# Side-chain changes in a nanobody designed against eS24

The target was the archaeal small ribosomal subunit protein eS24.

Target sequence: MELQIESKRYNPLLKRTEIHARIVHKRAATPSREDVRNLIASEFGVSKDLVIVHHIRTGFGWTVSKVYAKIYDTLEDLKRVEPEHILRKHGLIQEEVKEGV

Starting nanobody, numbered sequentially along its chain: QVQLQESGGGLVQAGGSLRLSCAASGNISLDLKAGWYRQAPGKEREFVAGINLLDKLKYADSVKGRFTISRDNAKNTVYLQMNSLKPEDTAVYYCAVKEVIRYGSAGDYDYWGQGTQVTVSS

Here is the predicted structure of the unmutated complex.
């Protein structure tokens, strides 16, 4: 699996780096959101909690997927901006208060 | 075909300055990671400076405060500004570019330049 950066932009209003990338996976299964988050966090030396993978869209032919990812400056900036369903998909909030209740 | 082309090396007196350039050709992207390394005669190649996608900069302790790495995406070029040069900075300087993040092999560079000689006379 290879990830290639197509574009990046720093958004100073939202205090985040916005990344468009492509994944070349050569008929392997589409990478999970978590796999992509781990790869980005490791490569750039940032906490995985600061990395949001908004979507992964597989192109025709199953060889390439498109990724939109965001890297926030702080967790507070991330939680202020991202909607609750995105936070849940990334394990940044609990889905339900079922434990200890 | 030459994929990375360094320029700007040469002979300079101690205390002087040089600016190295590394022009990437073809479809090589400088967006992910670019860096400079150097090799003095009889020594191993050593890291000098690096810049990543987040514009985070890294420098070897021996050059910190004297050298500055920068990147110009419009010209597809990486620069190394070298100030307050010392005779111990004498080396062949190589640029390196990482274009692709590969699972299980983070840290490897994809492309290396041929090198440019920097000689600092006392």
């Amino acid at each position: 699996m290879e990830l290639q950066i197509e574009s990046k932009r720093y958004n100073p209003l939202l205090k985040r780096t916005e990344i468009h990338a492509r994944i070349v996976h050569k008929r392997a299964a589409t990478p999970s959101r978590e796999d992509v988050r781990n790869l980005i966090a490791s490569e750039f030396g940032v906490s995985k909690d600061l990395v949001i993978v908004h979507h992964i869209r597989t192109g025709f032919g199953w060889t390439v997927s498109k990724v939109y990812a965001k890297i926030y400056d702080t967790l507070e900036d991330l939680k202020r901006v991202e909607p609750e369903h995105i936070l849940r998909k990334h394990g940044l909030i609990q889905e339900e208060v079922k434990e200890g209740v | 075909q030459v994929q990375l082309q360094e320029s700007g090396g040469g002979l300079v007196q101690a205390g002087g300055s040089l600016r190295l350039s590394c022009a990437a050709s073809g479809n090589i992207s400088l967006d992910l990671k670019a860096g400079w390394y150097r090799q003095a005669p009889g020594k191993e190649r050593e890291f000098v400076a690096g810049i990543n996608l987040l514009d985070k900069l890294k420098y070897a302790d021996s050059v910190k405060g004297r050298f500055t790495i920068s990147r110009d995406n419009a010209k597809n070029t990486v620069y190394l500004q070298m100030n307050s040069l010392k005779p111990e900075d004498t080396a062949v300087y190589y640029c390196a570019v990482k274009e692709v993040i590969r699972y299980g092999s983070a840290g490897d560079y994809d492309y290396w330049g041929q090198g440019t000689q920097v000689t600092v006379s006392s």

All structures and binding outcomes described here were computational predictions, not measurements.

## 1. D31→N

The CDR1 change D31→N left predicted binding essentially unchanged. Aspartate had only grazed the target's K8, and asparagine, similar in size but neutral, made equally faint contact with target I5, E6 and K8. The negative charge therefore seemed to contribute little despite the nearby lysine. The starting nanobody remained the current lead.

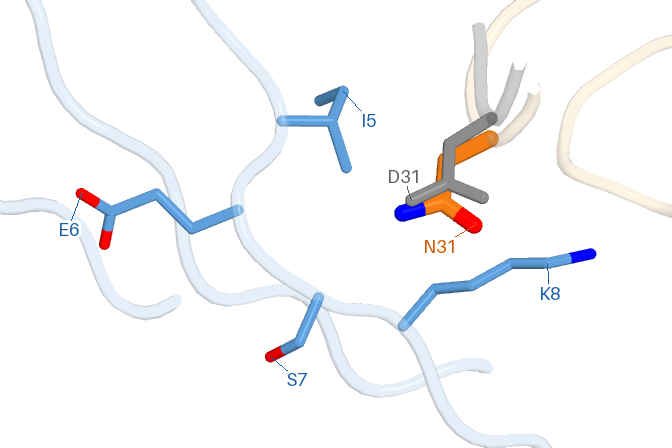
D31→N beside target I5, E6, S7 and K8, with the old side chain in gray, the new one in orange and target residues in blue. Throughout, dashed lines are the polar contacts of just the one model drawn; the description keeps to bonds found in a majority of the models.

## 2. D31→G + L54→Y + I101→F

With D31→G + L54→Y + I101→F, the modelled interaction became far weaker. In the current lead, L54 of CDR2 rested against target T17, F44 and I71. I101 of CDR3 shared a backbone hydrogen bond with target L3 and packed against L3, L39 and E43. Aromatic rings may have crowded these sites, but the variant had no reliable placement in which to check this. It was discarded.

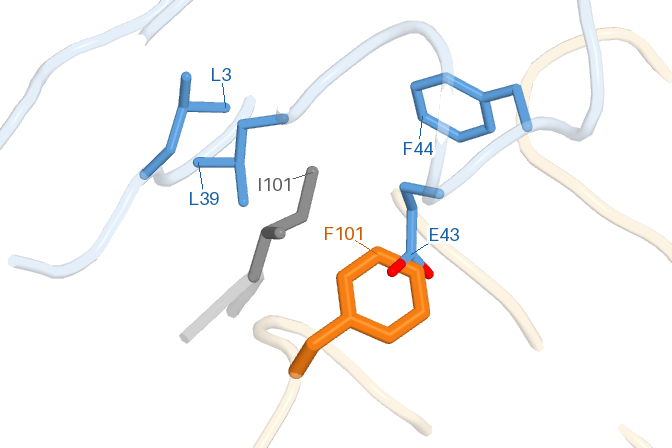
I101→F laid onto the earlier design's pose, with target L3, L39, E43 and F44.

## 3. L54→Y + K98→R + R102→K

L54→Y + K98→R + R102→K was predicted to impair binding severely and was dropped. The current lead's CDR3 formed salt bridges from K98 to target E43 and from R102 to target E2. Both positions stayed positive, yet no dependable complex emerged. Lysine and arginine differ in reach and shape, which may have mattered, although the bulky tyrosine at binder position 54 was also a suspect.

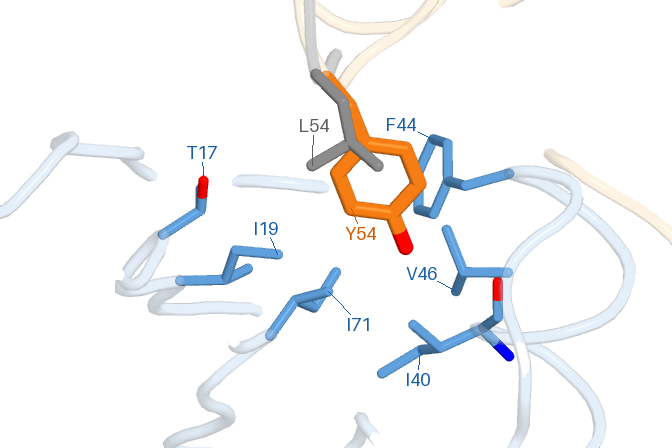
L54→Y laid onto the earlier design's pose, with target residues including T17, F44 and I71.

## 4. L53→Y + L54→I + R102→Y

The modelled interaction weakened sharply after L53→Y + L54→I + R102→Y. Binder L53 had lain against target I5, K8, I19 and F44, with a backbone hydrogen bond to K8. The changes reshaped both CDR2 leucines on this largely hydrophobic patch and removed the charge facing target E2. Either could explain why the variant found no convincing position. The current lead stood.

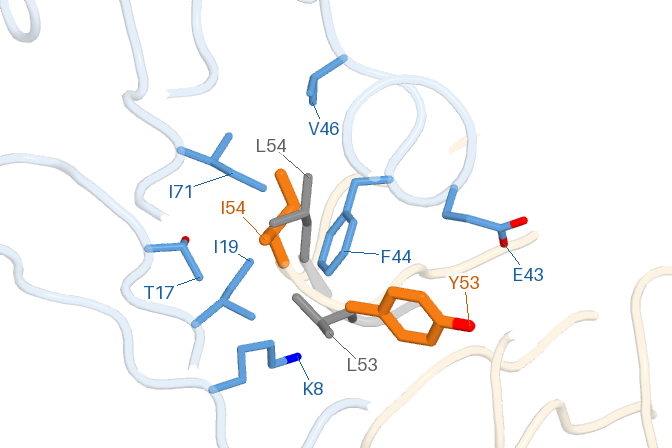
L53→Y + L54→I, with target residues including K8, T17, I19 and F44.

## 5. L32→I + N52→R + A106→S

Combining L32→I + N52→R + A106→S greatly impaired predicted binding, and none was kept. Binder L32 and N52 had both contacted target F44, with L32 also reaching I5, while binder A106 had brushed target E43. A long, charged arginine may have fitted poorly beside the phenylalanine ring, but the new complex was too uncertain to single out a cause.

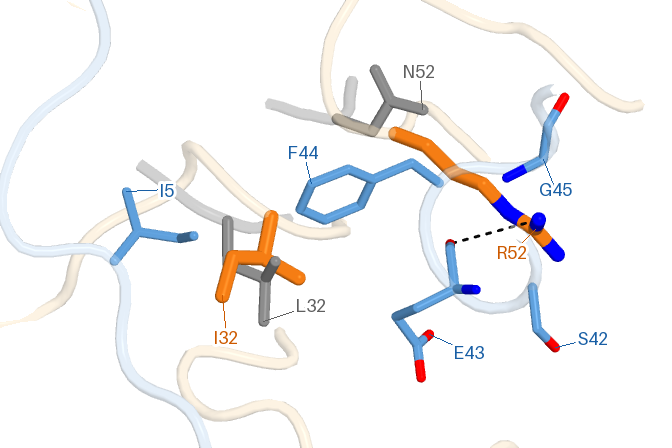
L32→I + N52→R near target I5, S42, E43, F44 and G45.

## 6. L32→F + N52→L + K98→I

L32→F + N52→L + K98→I made the modelled interaction much weaker, so the current lead stayed. The changes altered two neighbors of target F44 and removed the lysine paired with target E43, and the nanobody could no longer be placed reliably. Added hydrophobicity apparently could not compensate for a disturbed fit, a lost charge pair, or both.

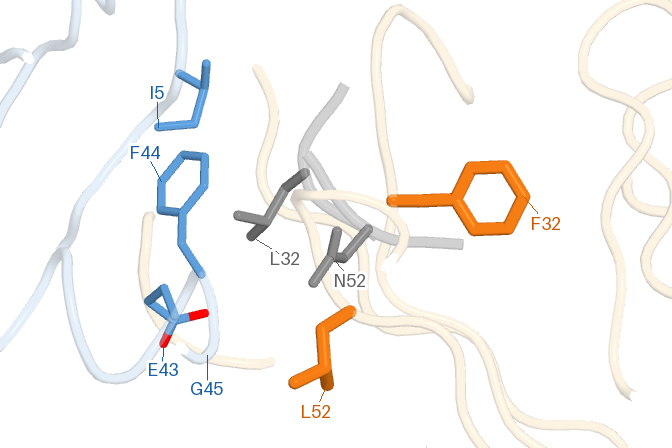
L32→F + N52→L near target I5, E43, F44 and G45.

## 7. Y103→T

Y103→T, in CDR3, was predicted to improve binding. Tyrosine had formed a backbone-to-backbone hydrogen bond with target M1 and leaned on M1 and L39. Threonine kept the hydrogen bond but gave up the packing, so the contacts alone did not explain the gain. A smaller residue that favors extended backbones may have suited the loop beside the target's N-terminus. This design became the current lead.

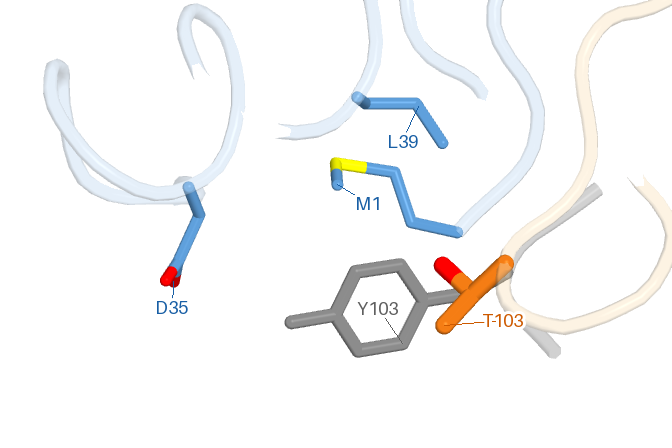
Y103→T with target M1, D35 and L39.

## 8. K98→M + V100→R + I101→Y

After K98→M + V100→R + I101→Y, the modelled interaction was weaker. Methionine lost the salt bridge to target E43, and arginine lost valine's packing on target E2 and Q4. Tyrosine merely grazed target Q4, whereas I101 had bonded to the L3 backbone and contacted L3, L39, E43 and F44.

The whole nanobody shifted, also separating its L32, L53 and R102 from target F44, I19 and E2, respectively. This suggested that the altered CDR3 segment helped position the other loops. The changes were not retained.

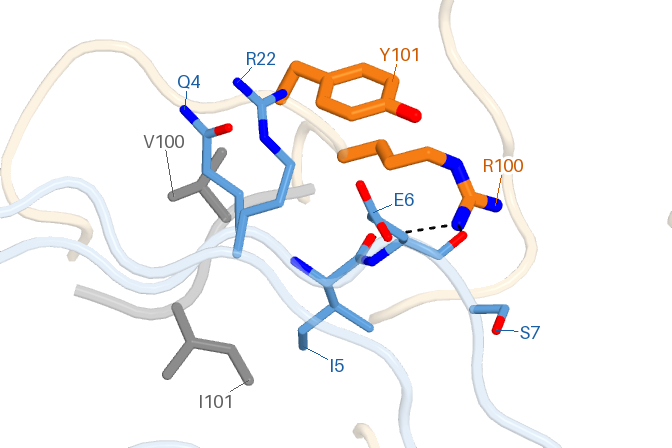
I101→Y + V100→R, with the old binder laid onto the new pose beside target Q4, I5, E6, S7 and R22.

## 9. L32→Y + K98→R + T103→L

Predicted binding was badly impaired by L32→Y + K98→R + T103→L, and the design was set aside. In the current lead, these positions met target F44, E43 and M1, respectively. Each replacement was larger, making crowding plausible, but there was no trustworthy arrangement of the new complex to show where.

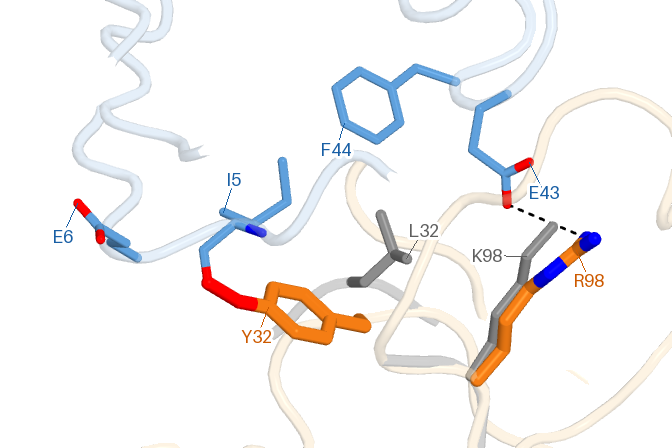
L32→Y + K98→R beside target I5, E6, E43 and F44.

## 10. L32→W + N52→V + A106→Y

L32→W + N52→V + A106→Y gave a far weaker modelled interaction and was not carried forward. Large rings replaced the leucine against target F44 and the alanine near target E43, while branched valine replaced the asparagine beside F44. No clear binding mode remained, perhaps because there was too little room along this target helix.

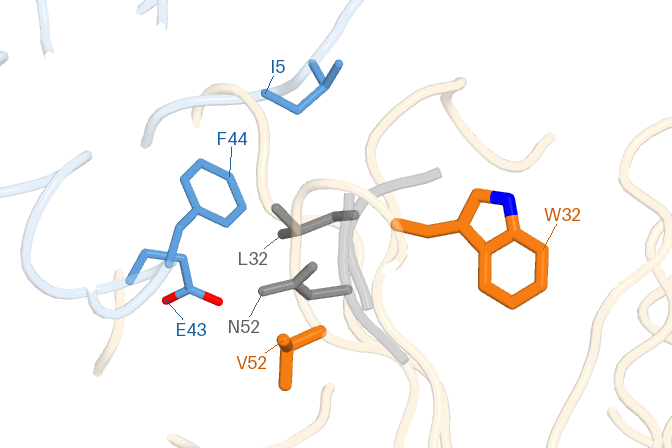
L32→W + N52→V laid onto the earlier design's pose, with target I5, E43 and F44.

## 11. V100→T + R102→Q + T103→Y

V100→T + R102→Q + T103→Y was predicted to impair binding heavily. It put a hydroxyl where valine had met target E2 and Q4, removed the charge paired with E2, and reversed the gain of design 7. The variant's placement was unresolved. Since the starting nanobody had docked with Y103, the other changes probably shared responsibility. The current lead was kept.

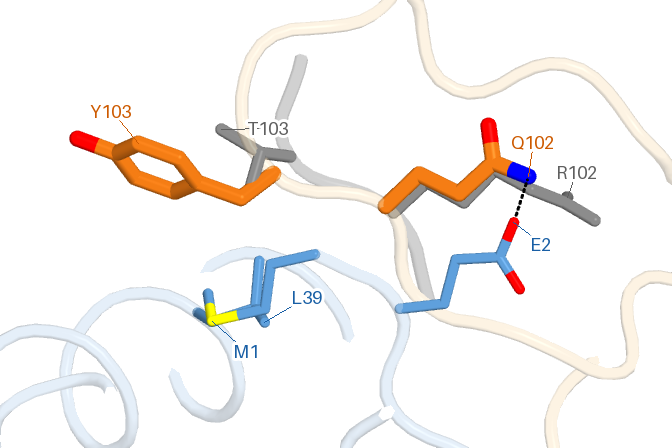
T103→Y + R102→Q with target M1, E2 and L39.

## 12. D31→I

D31→I alone made the modelled interaction much weaker and was rejected. Aspartate had hardly contacted target K8, so its contacts did not explain why the nanobody lost a dependable placement. Because neutral asparagine had been tolerated, the likelier problem was a branched, nonpolar side chain disturbing CDR1.

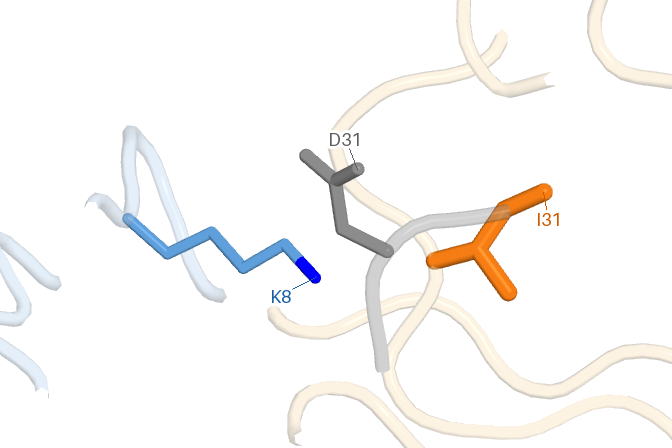
D31→I laid onto the earlier design's pose, beside target K8.

## 13. L32→G + L53→I + L54→I

With L32→G + L53→I + L54→I, predicted binding fell steeply, leaving the current lead in place. All three binder leucines had gathered around target F44. Glycine removed one side chain and added flexibility, while the isoleucines moved branching closer to the backbone. Together they may have loosened this hydrophobic cluster, though the resulting geometry was too uncertain to inspect.

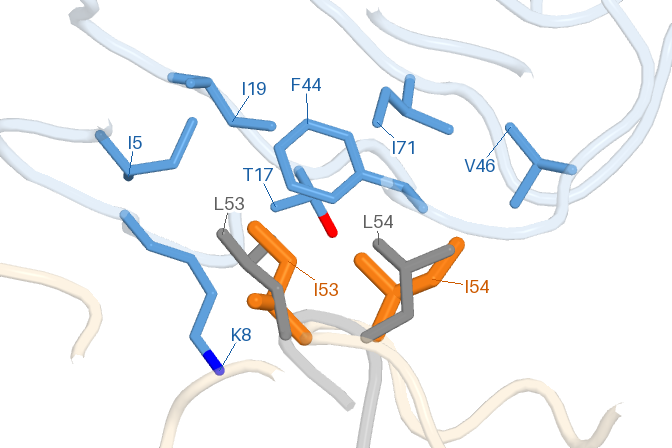
L53→I + L54→I, with target residues including I5, I19, F44 and I71.

## 14. D31→N + L53→I + V100→R

D31→N + L53→I + V100→R left the modelled interaction about as strong as before. Binder N31 still grazed target K8, I53 reproduced leucine's packing and backbone hydrogen bond, and R100 lay against target E2 and Q4 as valine had. The tolerance of I53 and R100 suggested that the losses in designs 13 and 8 depended on the accompanying changes. The current lead was not replaced.

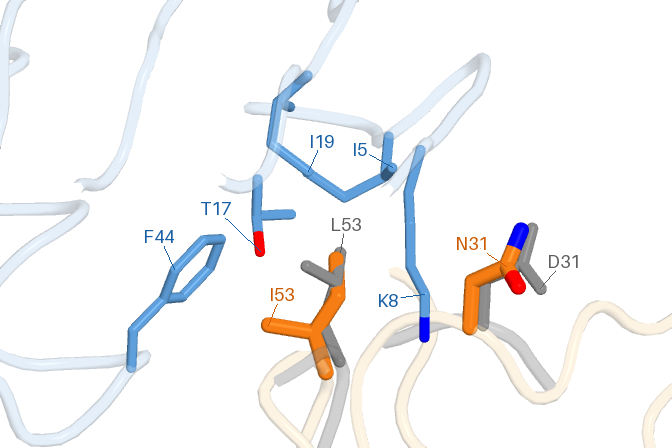
L53→I + D31→N with target I5, K8, T17, I19 and F44.

## 15. L32→E + N52→L + I101→F

L32→E + N52→L + I101→F drastically impaired predicted binding and was discarded. All three original residues had contacted target F44. Burying glutamate against that ring would probably be costly, and phenylalanine may not have fitted isoleucine's site between target L3 and the helix. Without a credible complex, these explanations could not be separated.

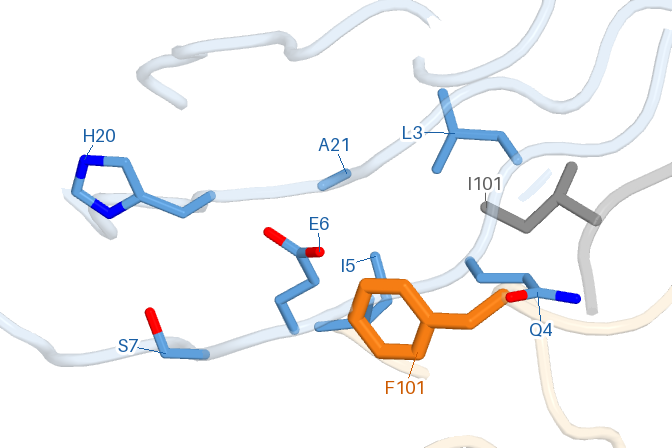
I101→F laid onto the earlier design's pose, with target residues including L3, Q4, I5 and A21.

## 16. D31→N + L53→P + T103→A

The modelled interaction grew stronger with D31→N + L53→P + T103→A, which became the current lead. Binder N31 now packed against target I5 and K8 and hydrogen-bonded to the I5 backbone. Binder P53 kept the backbone bond to target K8 and the contact with F44, but lost leucine's other packing. Binder A103 gave up the bond to target M1 and only brushed L39. Elsewhere, binder L32 gained target E43, and binder L54 lost target I71.

Closer CDR1 contact or a proline-stiffened CDR2 may have outweighed the losses, but no single change could be credited.

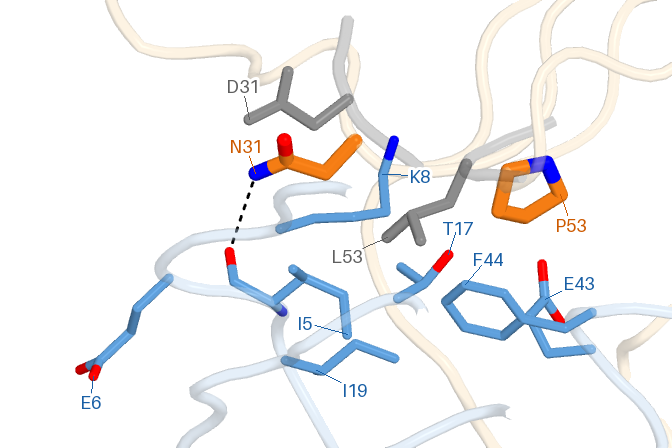
L53→P + D31→N, with target residues including I5, K8, I19 and F44.

## 17. E99→N + V100→F + A106→V

E99→N + V100→F + A106→V improved predicted binding, and all three entered the current lead. Binder F100 took over valine's contacts with target E2 and Q4, while binder V106 packed against target S42, which alanine had only skimmed. Binder position 99 stayed marginal, grazing target Q4 and now L3. The hydrogen bond to the target's I5 backbone passed from binder N31 to S29.

Broader packing surfaces, or one less negative charge near an acidic part of the target, could have accounted for the joint gain.

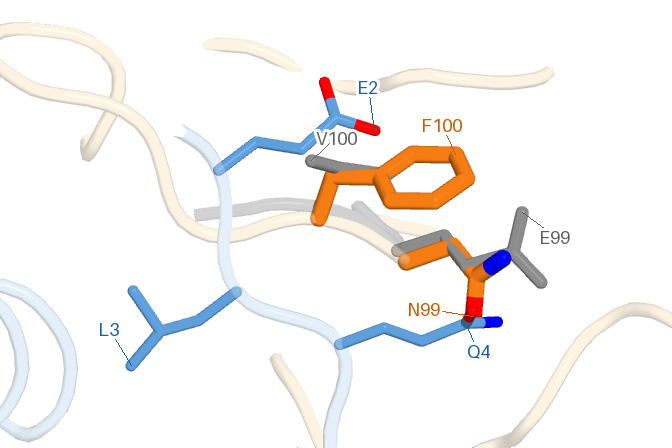
V100→F + E99→N beside target E2, L3 and Q4.

## 18. R102→M

R102→M weakened the modelled interaction and was not kept. Methionine still lay against target E2, as arginine had, but could not form the salt bridge. Because packing survived and no other residue was changed, the comparison pointed to the charge pair as a useful part of this contact.

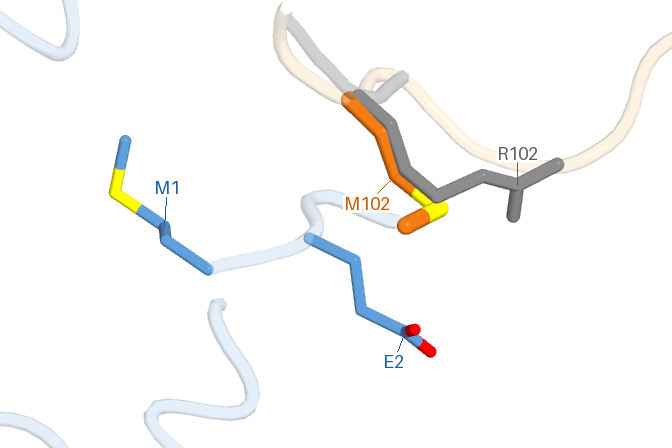
R102→M beside target M1 and E2.

## The final design and what the predictions favored

Design 17 was the best overall, with a confidently modelled interface and far stronger predicted binding than the starting nanobody. It carried D31→N + L53→P + E99→N + V100→F + Y103→A + A106→V.

Final sequence: QVQLQESGGGLVQAGGSLRLSCAASGNISLNLKAGWYRQAPGKEREFVAGINPLDKLKYADSVKGRFTISRDNAKNTVYLQMNSLKPEDTAVYYCAVKNFIRAGSVGDYDYWGQGTQVTVSS

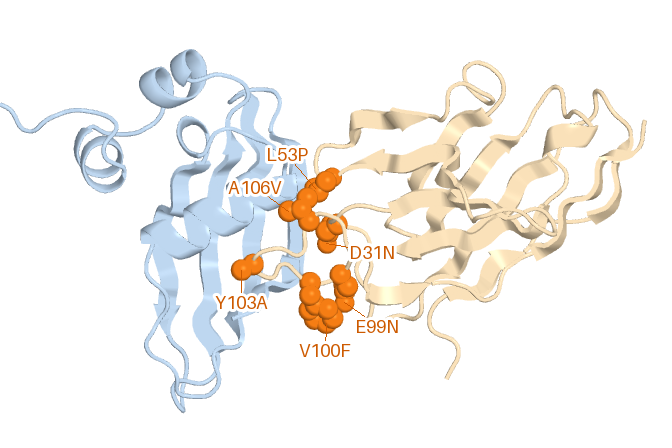
The final complex, with the target in pale blue, the binder in pale orange and side chains that differ from the start as orange spheres.

The predictions favored a binder that spanned the target's first strand and the helix bearing L39 to F44. In CDR3, aliphatic I101 linked the two, pairing its backbone with target L3 and packing against L3, I5, L39 and E43. Positive side chains at binder positions 98 and 102 matched target E43 and E2, with the clearest evidence for R102. The best combination also placed phenylalanine at binder position 100 over target E2 and Q4, valine at 106 against target S42, and a small residue at 103.

In CDR1 and CDR2, the predictions favored modest hydrophobic side chains, namely L32, P53 and L54, around target F44. Polar binder residues S29 and N31 lay along the target strand at I5.

The clearest things to avoid were isoleucine at binder position 31 and loss of the charge at 102, each of which impaired predicted binding alone. Aromatic rings at binder positions 32, 53, 54 or 101, and any replacement of L32, N52, L54 or K98, also appeared only in designs with weaker modelled interactions, although always alongside other changes.